Q: A lone tryptophan sits among phenylalanines in the loops of this site on the cell wall-active antibiotics response LiaF-like C-terminal domain-containing protein from Crossiella. What suits such a surface?

Target: MTQPPLESALDLVKTRAQTTLERAVGEGRLTLDEFTAKVDLVFQAPDEAGVRAVVDTLPAPLTPVSTVVSRQSIFDDVARSGRFALPTGATVSSFFGDVELDLRQAVITDPLVEVHTWTWFGDIEVTVPEGVEVEVKSGLVFGDEVVELADVPPVPGAPKIRIKAWTTFGDVRVVSAA

Starting minibinder: DDDDDEVVVVGDDWARIELNGNTMFFNLRTLTLSFEIRGRKLTRRQRRRVRRVFRRAFARFLRRRQ

Predicted structure:
Amino acid sequence: MTQPPLESALDLVKTRAQTTLERAVGEGRLTLDEFTAKVDLVFQAPDEAGVRAVVDTLPAPLTPVSTVVSRQSIFDDVARSGRFALPTGATVSSFFGDVELDLRQAVITDPLVEVHTWTWFGDIEVTVPEGVEVEVKSGLVFGDEVVELADVPPVPGAPKIRIKAWTTFGDVRVVSAA
Amino acid sequence: DDDDDEVVVVGDDWARIELNGNTMFFNLRTLTLSFEIRGRKLTRRQRRRVRRVFRRAFARFLRRRQ
């Protein structure tokens, strides 16, 4: 039986910690922003004590979160931010209003989440955390389209986000932020 | 200014706005937009004005259908 010759105890502890963090994400214990930040801290930890300190910051199991399947309006602006569960296929839309969606504190338990956002008469702004792989498909008739995602490598184990954003009269802006 | 070049016509089941050489038609029963894009782009201010016109037309349509 052959052992890997260069494996370190710290590498094993980090692997276990990342698995623990991934499990916590799947259980809805961490927002997307919290997960990416904690994985980065584990990766950068200089010793086992540093890794343990990160894992010890995990919240208690089973904190209920608000679930948002869809949010739609005809006349009003629609905004969604803060801690909420985001299932794939969620729709945030308006007809005569602006749409603002901030996913940095969203809780995502699927490995791939597709989010639909649209309005007829308004602007769309979507904010995503850094360190998450994001695919954007957007379109408009009258307006400007801006996609500004930070050049930060995806954090291993983070879910992938696909954003579909459409407006007829307005601008589409998708940005990453810390 | 741009407001002086605007033509707005509101019918019972529809509304139409002409602005910058473009025609935009809103069917209030089906919430369907049709447009002929032949002129200059609309500024952000003009896009908000189109929104206000059609929003008001739809609100009026809903009140008349009670």

A: The binder meets it with two strands, a loop and a helix. All structures and outcomes here are computed predictions, not measurements. Residues mentioned with numbers up to 66 are the binder's; higher numbers are the target's.

Q: What about phenylalanine 35 to alanine, arginine 47 to alanine and arginine 55 to glycine?

A: Phe35 touches target Val141 and Thr168, Arg47 pairs with Asp171, and Arg55 lies against Phe75 and Phe96. Predicted affinity decreases, with no reliable placement. Removing so much side chain probably costs packing.

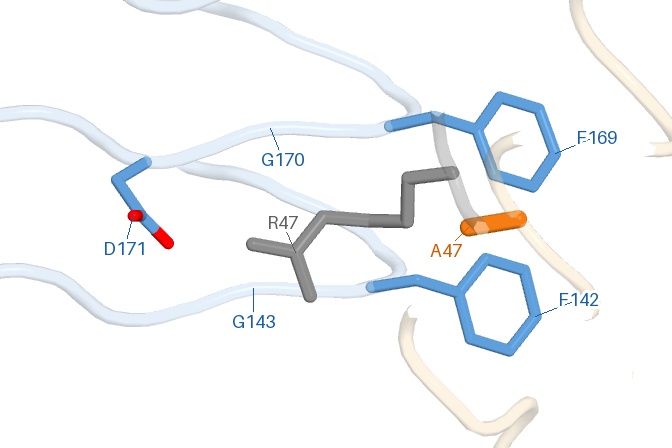
Arginine 47 to alanine near target Phe142, Phe169 and Asp171, with the old side chain gray, the new orange and target residues blue. The close-ups each come from a single predicted structure, whose polar contacts are dashed; the text counts only contacts that most of the models share.

Q: And asparagine 22 to alanine, leucine 31 to tryptophan and leucine 33 to glutamine?

A: Asn22 meets target Phe142, Leu31 meets Phe95, and Leu33 nestles against Trp120 and Phe121. The mutant ranks lower, its pose uncertain. Polar glutamine may suit those rings poorly.

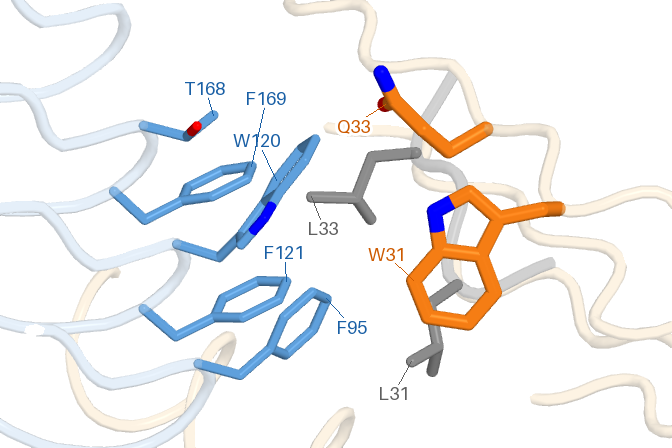
Leucine 33 to glutamine and leucine 31 to tryptophan, overlaid on the earlier pose near target Phe95 and Trp120.

Q: Phenylalanine 26 to valine with arginine 55 to proline?

A: Phe26 covers target Phe95 and Phe96, while Arg55 hydrogen-bonds to Phe75's backbone. Predicted affinity is far lower, and no dependable pose emerges. Proline lacks a backbone amide hydrogen and plausibly disrupts the helix.

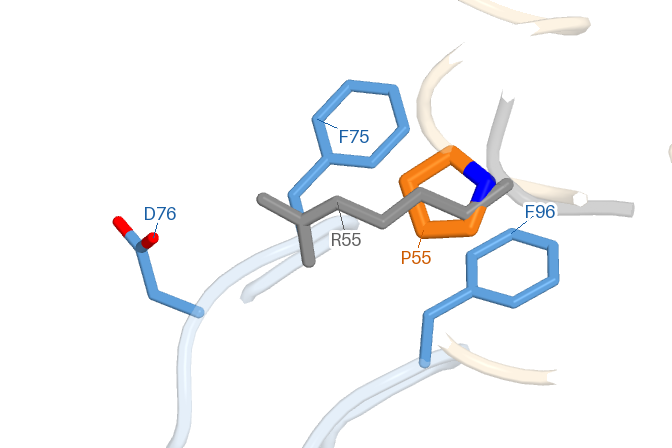
Arginine 55 to proline beside target Phe75 and Phe96.

Q: Valine 50 to tyrosine, arginine 51 to tryptophan and phenylalanine 58 to methionine?

A: Val50 grazes target Phe121, Arg51 pairs with Asp98, and Phe58 contacts Ile74, Phe75 and Phe96. This ranks far lower. The placement is unclear, but two bulky new rings may crowd the interface.

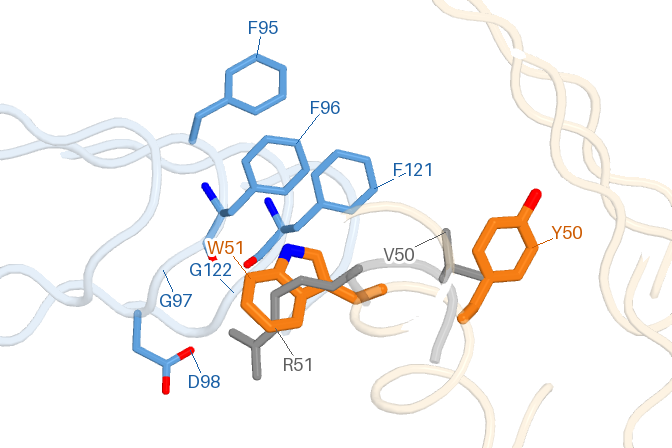
Arginine 51 to tryptophan and valine 50 to tyrosine, overlaid on the earlier pose near target Phe96 and Phe121.

Q: How about phenylalanine 26 to leucine and phenylalanine 61 to tyrosine?

A: Phe26 rests on target Phe95 and Phe96; Phe61 has no consistent partner. Predicted affinity increases, so this replaces the start as the current lead. Leu26 keeps Phe95, and Leu31 gains Ile74. A smaller residue may help the strands settle, though Tyr61 could contribute.

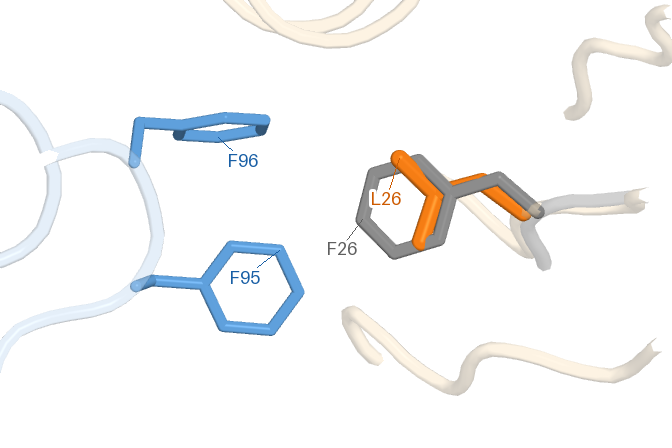
Phenylalanine 26 to leucine beside target Phe95 and Phe96.

Q: Arginine 47 to tyrosine, arginine 55 to tryptophan and phenylalanine 58 to lysine?

A: Both arginines hydrogen-bond to target backbone, and Phe58 reaches Ile74. The mutant comes out far behind in the prediction. Those contacts vanish, along with Arg47's salt bridge, and lysine's charge is probably unwelcome against Phe75 and Phe96.

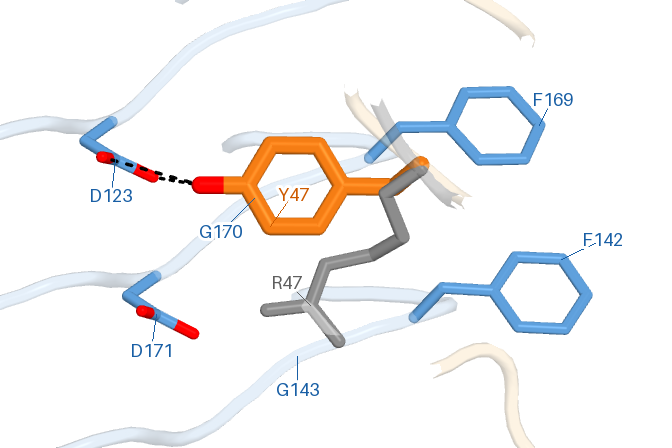
Arginine 47 to tyrosine near target Phe169 and Asp171.

Q: Leucine 26 to isoleucine with lysine 41 to threonine?

A: Leu26 touches target Phe95; Lys41 has no regular contact. Predicted affinity is essentially unchanged, and the current lead stays. Ile26 keeps Phe95 and Thr41 only brushes Phe142, suggesting either isomer serves at 26.

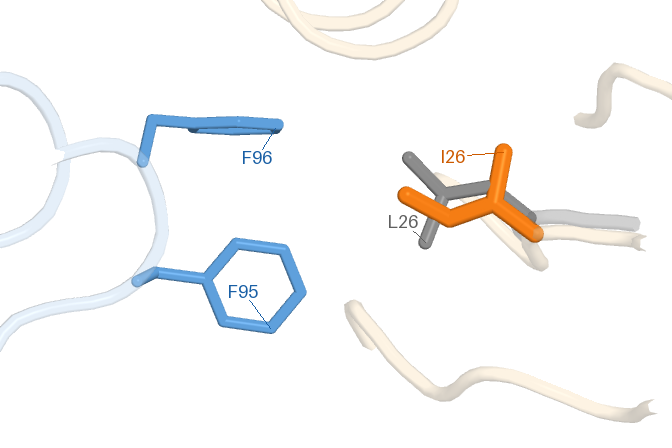
Leucine 26 to isoleucine beside target Phe95 and Phe96.

Q: What of phenylalanine 35 to valine, isoleucine 37 to valine and arginine 55 to lysine?

A: Phe35 touches target Val141 and Thr168, Ile37 touches Val141 and Phe142, and Arg55 bonds to Phe75's backbone. This ranks higher and becomes the current lead. Val35 meets Phe169, Val37 keeps Phe142, and Lys55 lies against Phe75 and Phe96 without the hydrogen bond. Compact valine may fit better at 35.

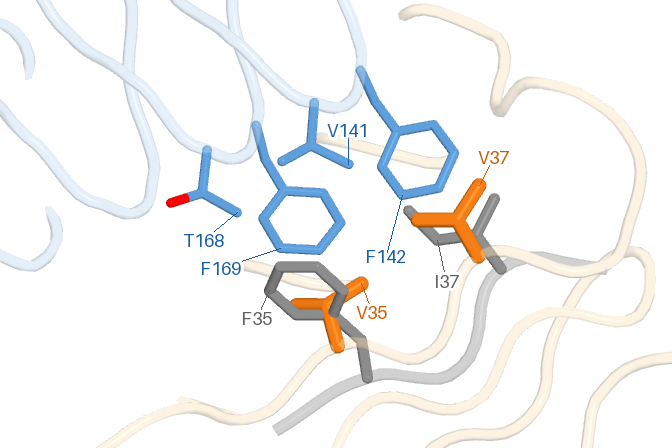
Phenylalanine 35 to valine and isoleucine 37 to valine near target Val141, Phe142 and Phe169.

Q: Leucine 42 to valine, arginine 51 to serine and phenylalanine 58 to isoleucine?

A: Leu42 spans target Phe142 and Phe169, Arg51 spans Phe96 and Phe121, and Phe58 reaches Ile74. Predicted affinity decreases. Val42 loses Phe169, Ser51 loses Phe96 and the Asp98 salt bridge, and Ile58 loses Ile74. The replacements seem too short.

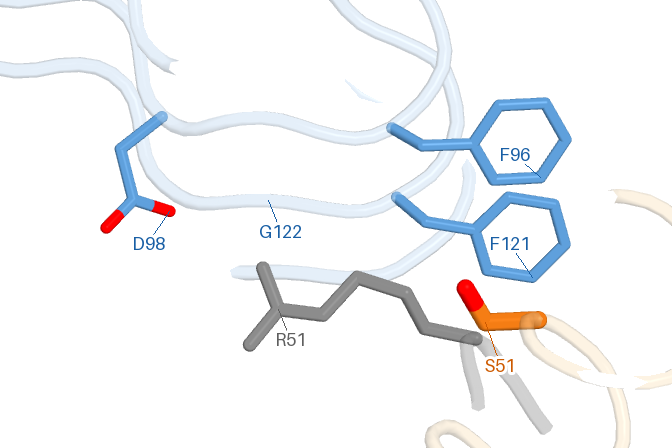
Arginine 51 to serine near target Phe96, Asp98 and Phe121.

Q: Lysine 41 to aspartate, arginine 47 to aspartate and leucine 62 to methionine?

A: Lys41 skims target Phe142, Arg47 pairs with Asp171, and Leu62 touches Phe75. The mutant ranks lower. Asp47 bonds to Gly170's backbone but loses the salt bridge and Phe142, while Met62 leaves Phe75. Lost packing and repulsion from Asp171 may both matter.

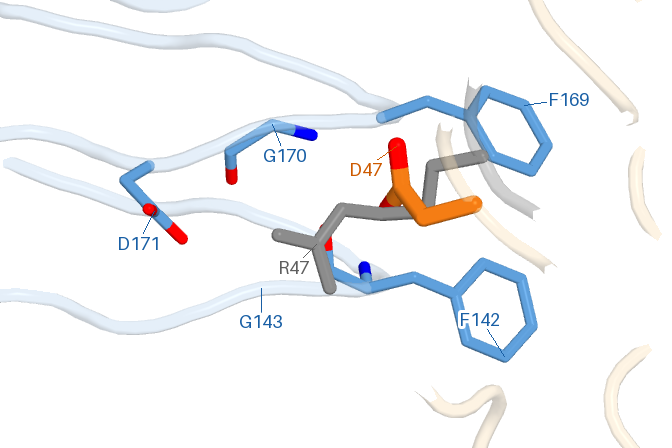
Arginine 47 to aspartate near target Gly170 and Asp171.

Q: Leucine 26 to valine, leucine 33 to lysine and valine 37 to asparagine?

A: Leu26 meets target Phe95, Leu33 sits among Trp120, Phe121 and Phe169, and Val37 meets Phe142. Predicted affinity is much lower, with no trustworthy pose. Burying a charge at 33 is a likely cost.

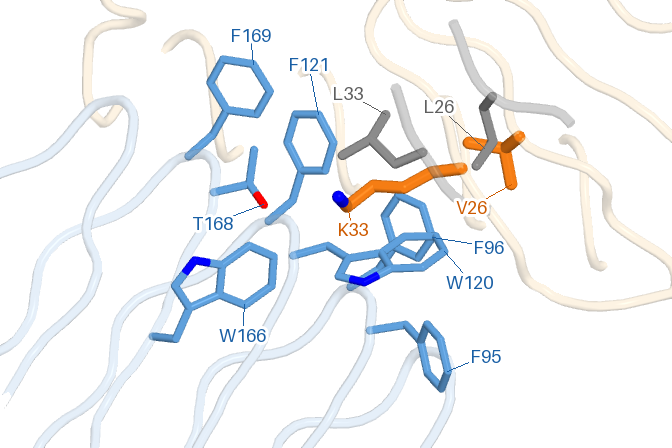
Leucine 33 to lysine and leucine 26 to valine near target Phe95, Trp120 and Phe121.

Q: And aspartate 5 to proline, leucine 31 to methionine and arginine 51 to methionine?

A: Asp5 makes no lasting contact, Leu31 touches target Ile74 and Phe95, and Arg51 bonds to Asp98 and Phe121's backbone. This comes out ahead in the prediction and becomes the current lead. Met31 keeps Phe95, and Leu26 shifts to Trp120. Met51 gives up the polar bonds but still contacts Phe96 and Phe121. A long, uncharged chain may suit those rings, though no substitution is isolated.

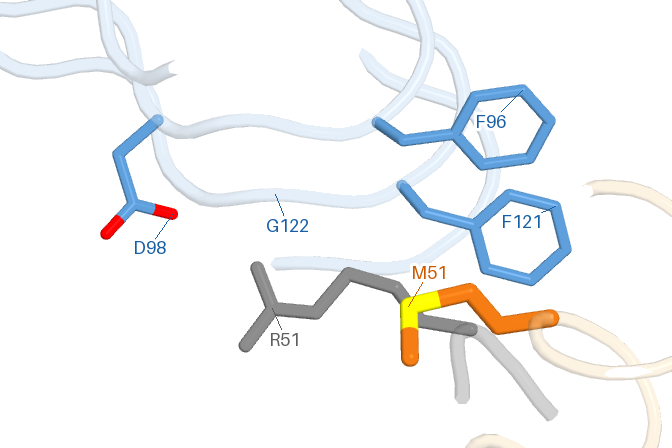
Arginine 51 to methionine near target Phe96, Asp98 and Phe121.

Q: Valine 35 to leucine with alanine 59 to lysine?

A: Val35 touches target Val141, Phe142 and Phe169; Ala59 grazes Phe75. Predicted affinity decreases sharply. Yet Leu35 adds Thr168 and Lys59 leans on Phe75, so the contacts don't explain the result.

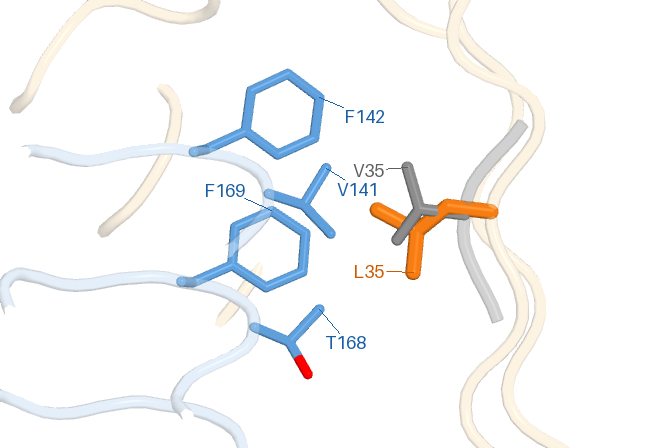
Valine 35 to leucine near target Val141, Thr168 and Phe169.

Q: Methionine 24 to histidine, leucine 33 to phenylalanine and phenylalanine 58 to glutamine?

A: Met24 touches target Phe169, while Leu33 and Phe58 both adjoin Trp120. The mutant ranks far lower and cannot be placed reliably. Added polarity, or crowding at 33, could be responsible.

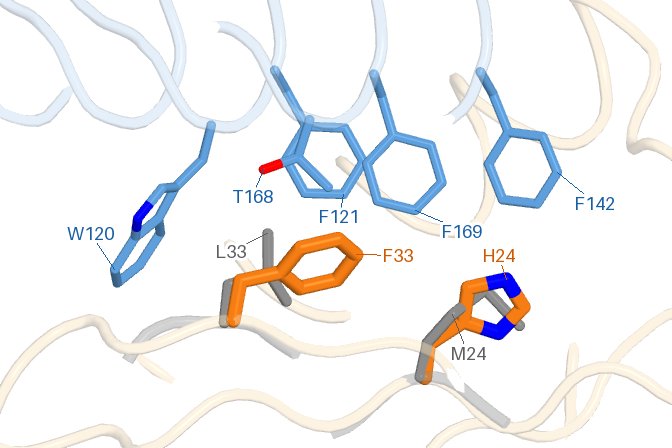
Leucine 33 to phenylalanine and methionine 24 to histidine, overlaid on the earlier pose near target Trp120 and Phe169.

Q: What about valine 35 to phenylalanine and lysine 55 to arginine, restoring both originals?

A: Val35 meets target Val141, Phe142 and Phe169; Lys55 meets Phe75 and Phe96. Predicted affinity is far lower. Arg55 regains its hydrogen bond, but Phe35 trades Phe142 and Phe169 for Thr168, and Leu33 also loses Phe169. That packing apparently outweighs the bond.

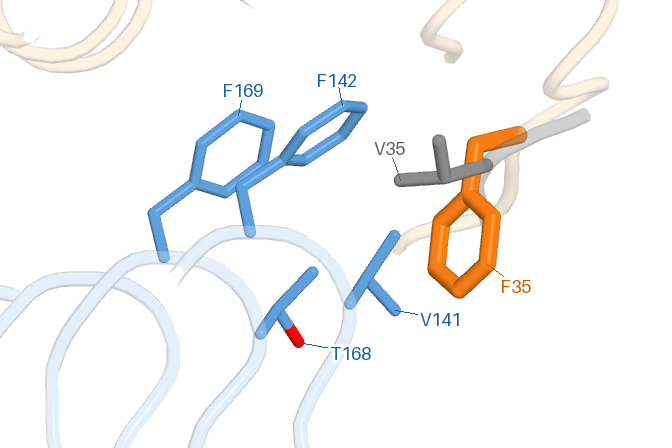
Valine 35 to phenylalanine near target Val141, Thr168 and Phe169.

Q: Valine 35 to isoleucine, leucine 42 to phenylalanine and phenylalanine 58 to tyrosine?

A: Val35 and Leu42 share target Phe142 and Phe169, while Phe58 touches Ile74, Phe95, Phe96 and Trp120. This comes out far behind in the prediction. Ile35 loses Val141, and Tyr58 exchanges Phe95 and Trp120 for Phe75. Despite regained salt bridges to Asp171, the extra bulk probably disturbs the fit.

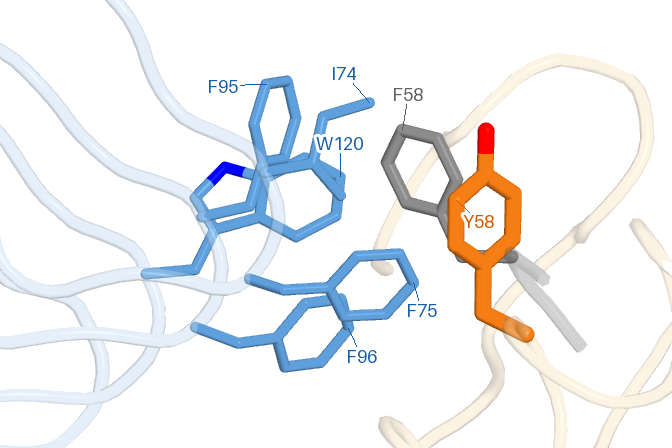
Phenylalanine 58 to tyrosine near target Phe75, Phe95 and Trp120.

Q: Leucine 33 to lysine, phenylalanine 54 to isoleucine and phenylalanine 58 to histidine?

A: Leu33 and Phe58 contact target Trp120, and Phe54 covers Phe96 and Phe121. Predicted affinity decreases greatly, leaving the pose unresolved. Charged and polar groups likely shed water here without finding partners.

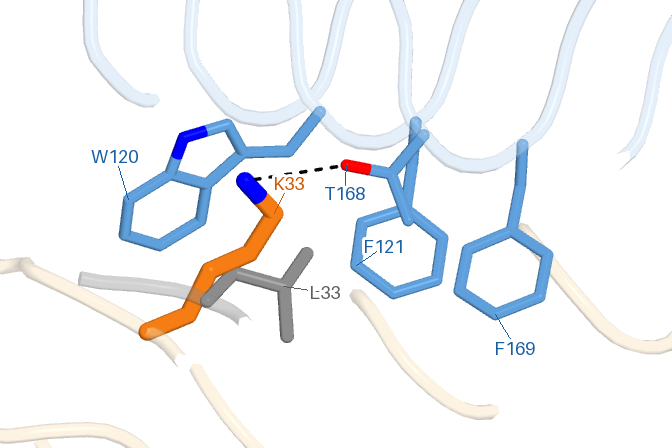
Leucine 33 to lysine near target Trp120, Phe121 and Phe169.

Q: Which design ranks highest overall?

A: The current lead, carrying Pro5, Leu26, Met31, Val35, Val37, Met51, Lys55 and Tyr61. Its predicted affinity is far higher than the start's, and its interface is confidently modelled.

Sequence: DDDDPEVVVVGDDWARIELNGNTMFLNLRTMTLSVEVRGRKLTRRQRRRVMRVFKRAFARYLRRRQ

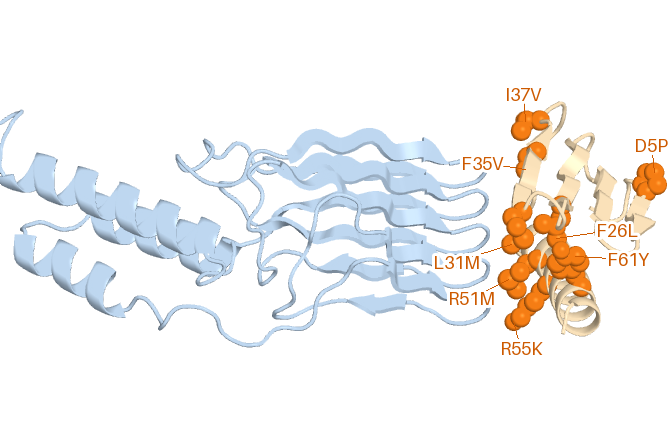
The final complex, with the target pale blue, the binder pale orange and side chains differing from the start as orange spheres.

Q: So what does this target want?

A: The predictions favor nonpolar side chains sized to fit its aromatic loops. On the binder's strands, that means leucine at 33 against target Trp120 and Phe121, valine at 35 against Val141, Phe142 and Phe169, leucine or isoleucine at 26, and methionines at 24 and 31. Binder Leu42 and Arg47 cover target Phe142 and Phe169. Along the helix, Met51, Phe54, Lys55 and Phe58 surround target Phe96, and Leu62 meets Phe75.

They disfavor polar or charged residues at 33 and 58, anything larger than valine at 35, an acid at 47, proline in the helix, and salt bridges or hydrogen bonds gained at the expense of packing. Because the substitutions come in groups, each single-position preference remains an inference.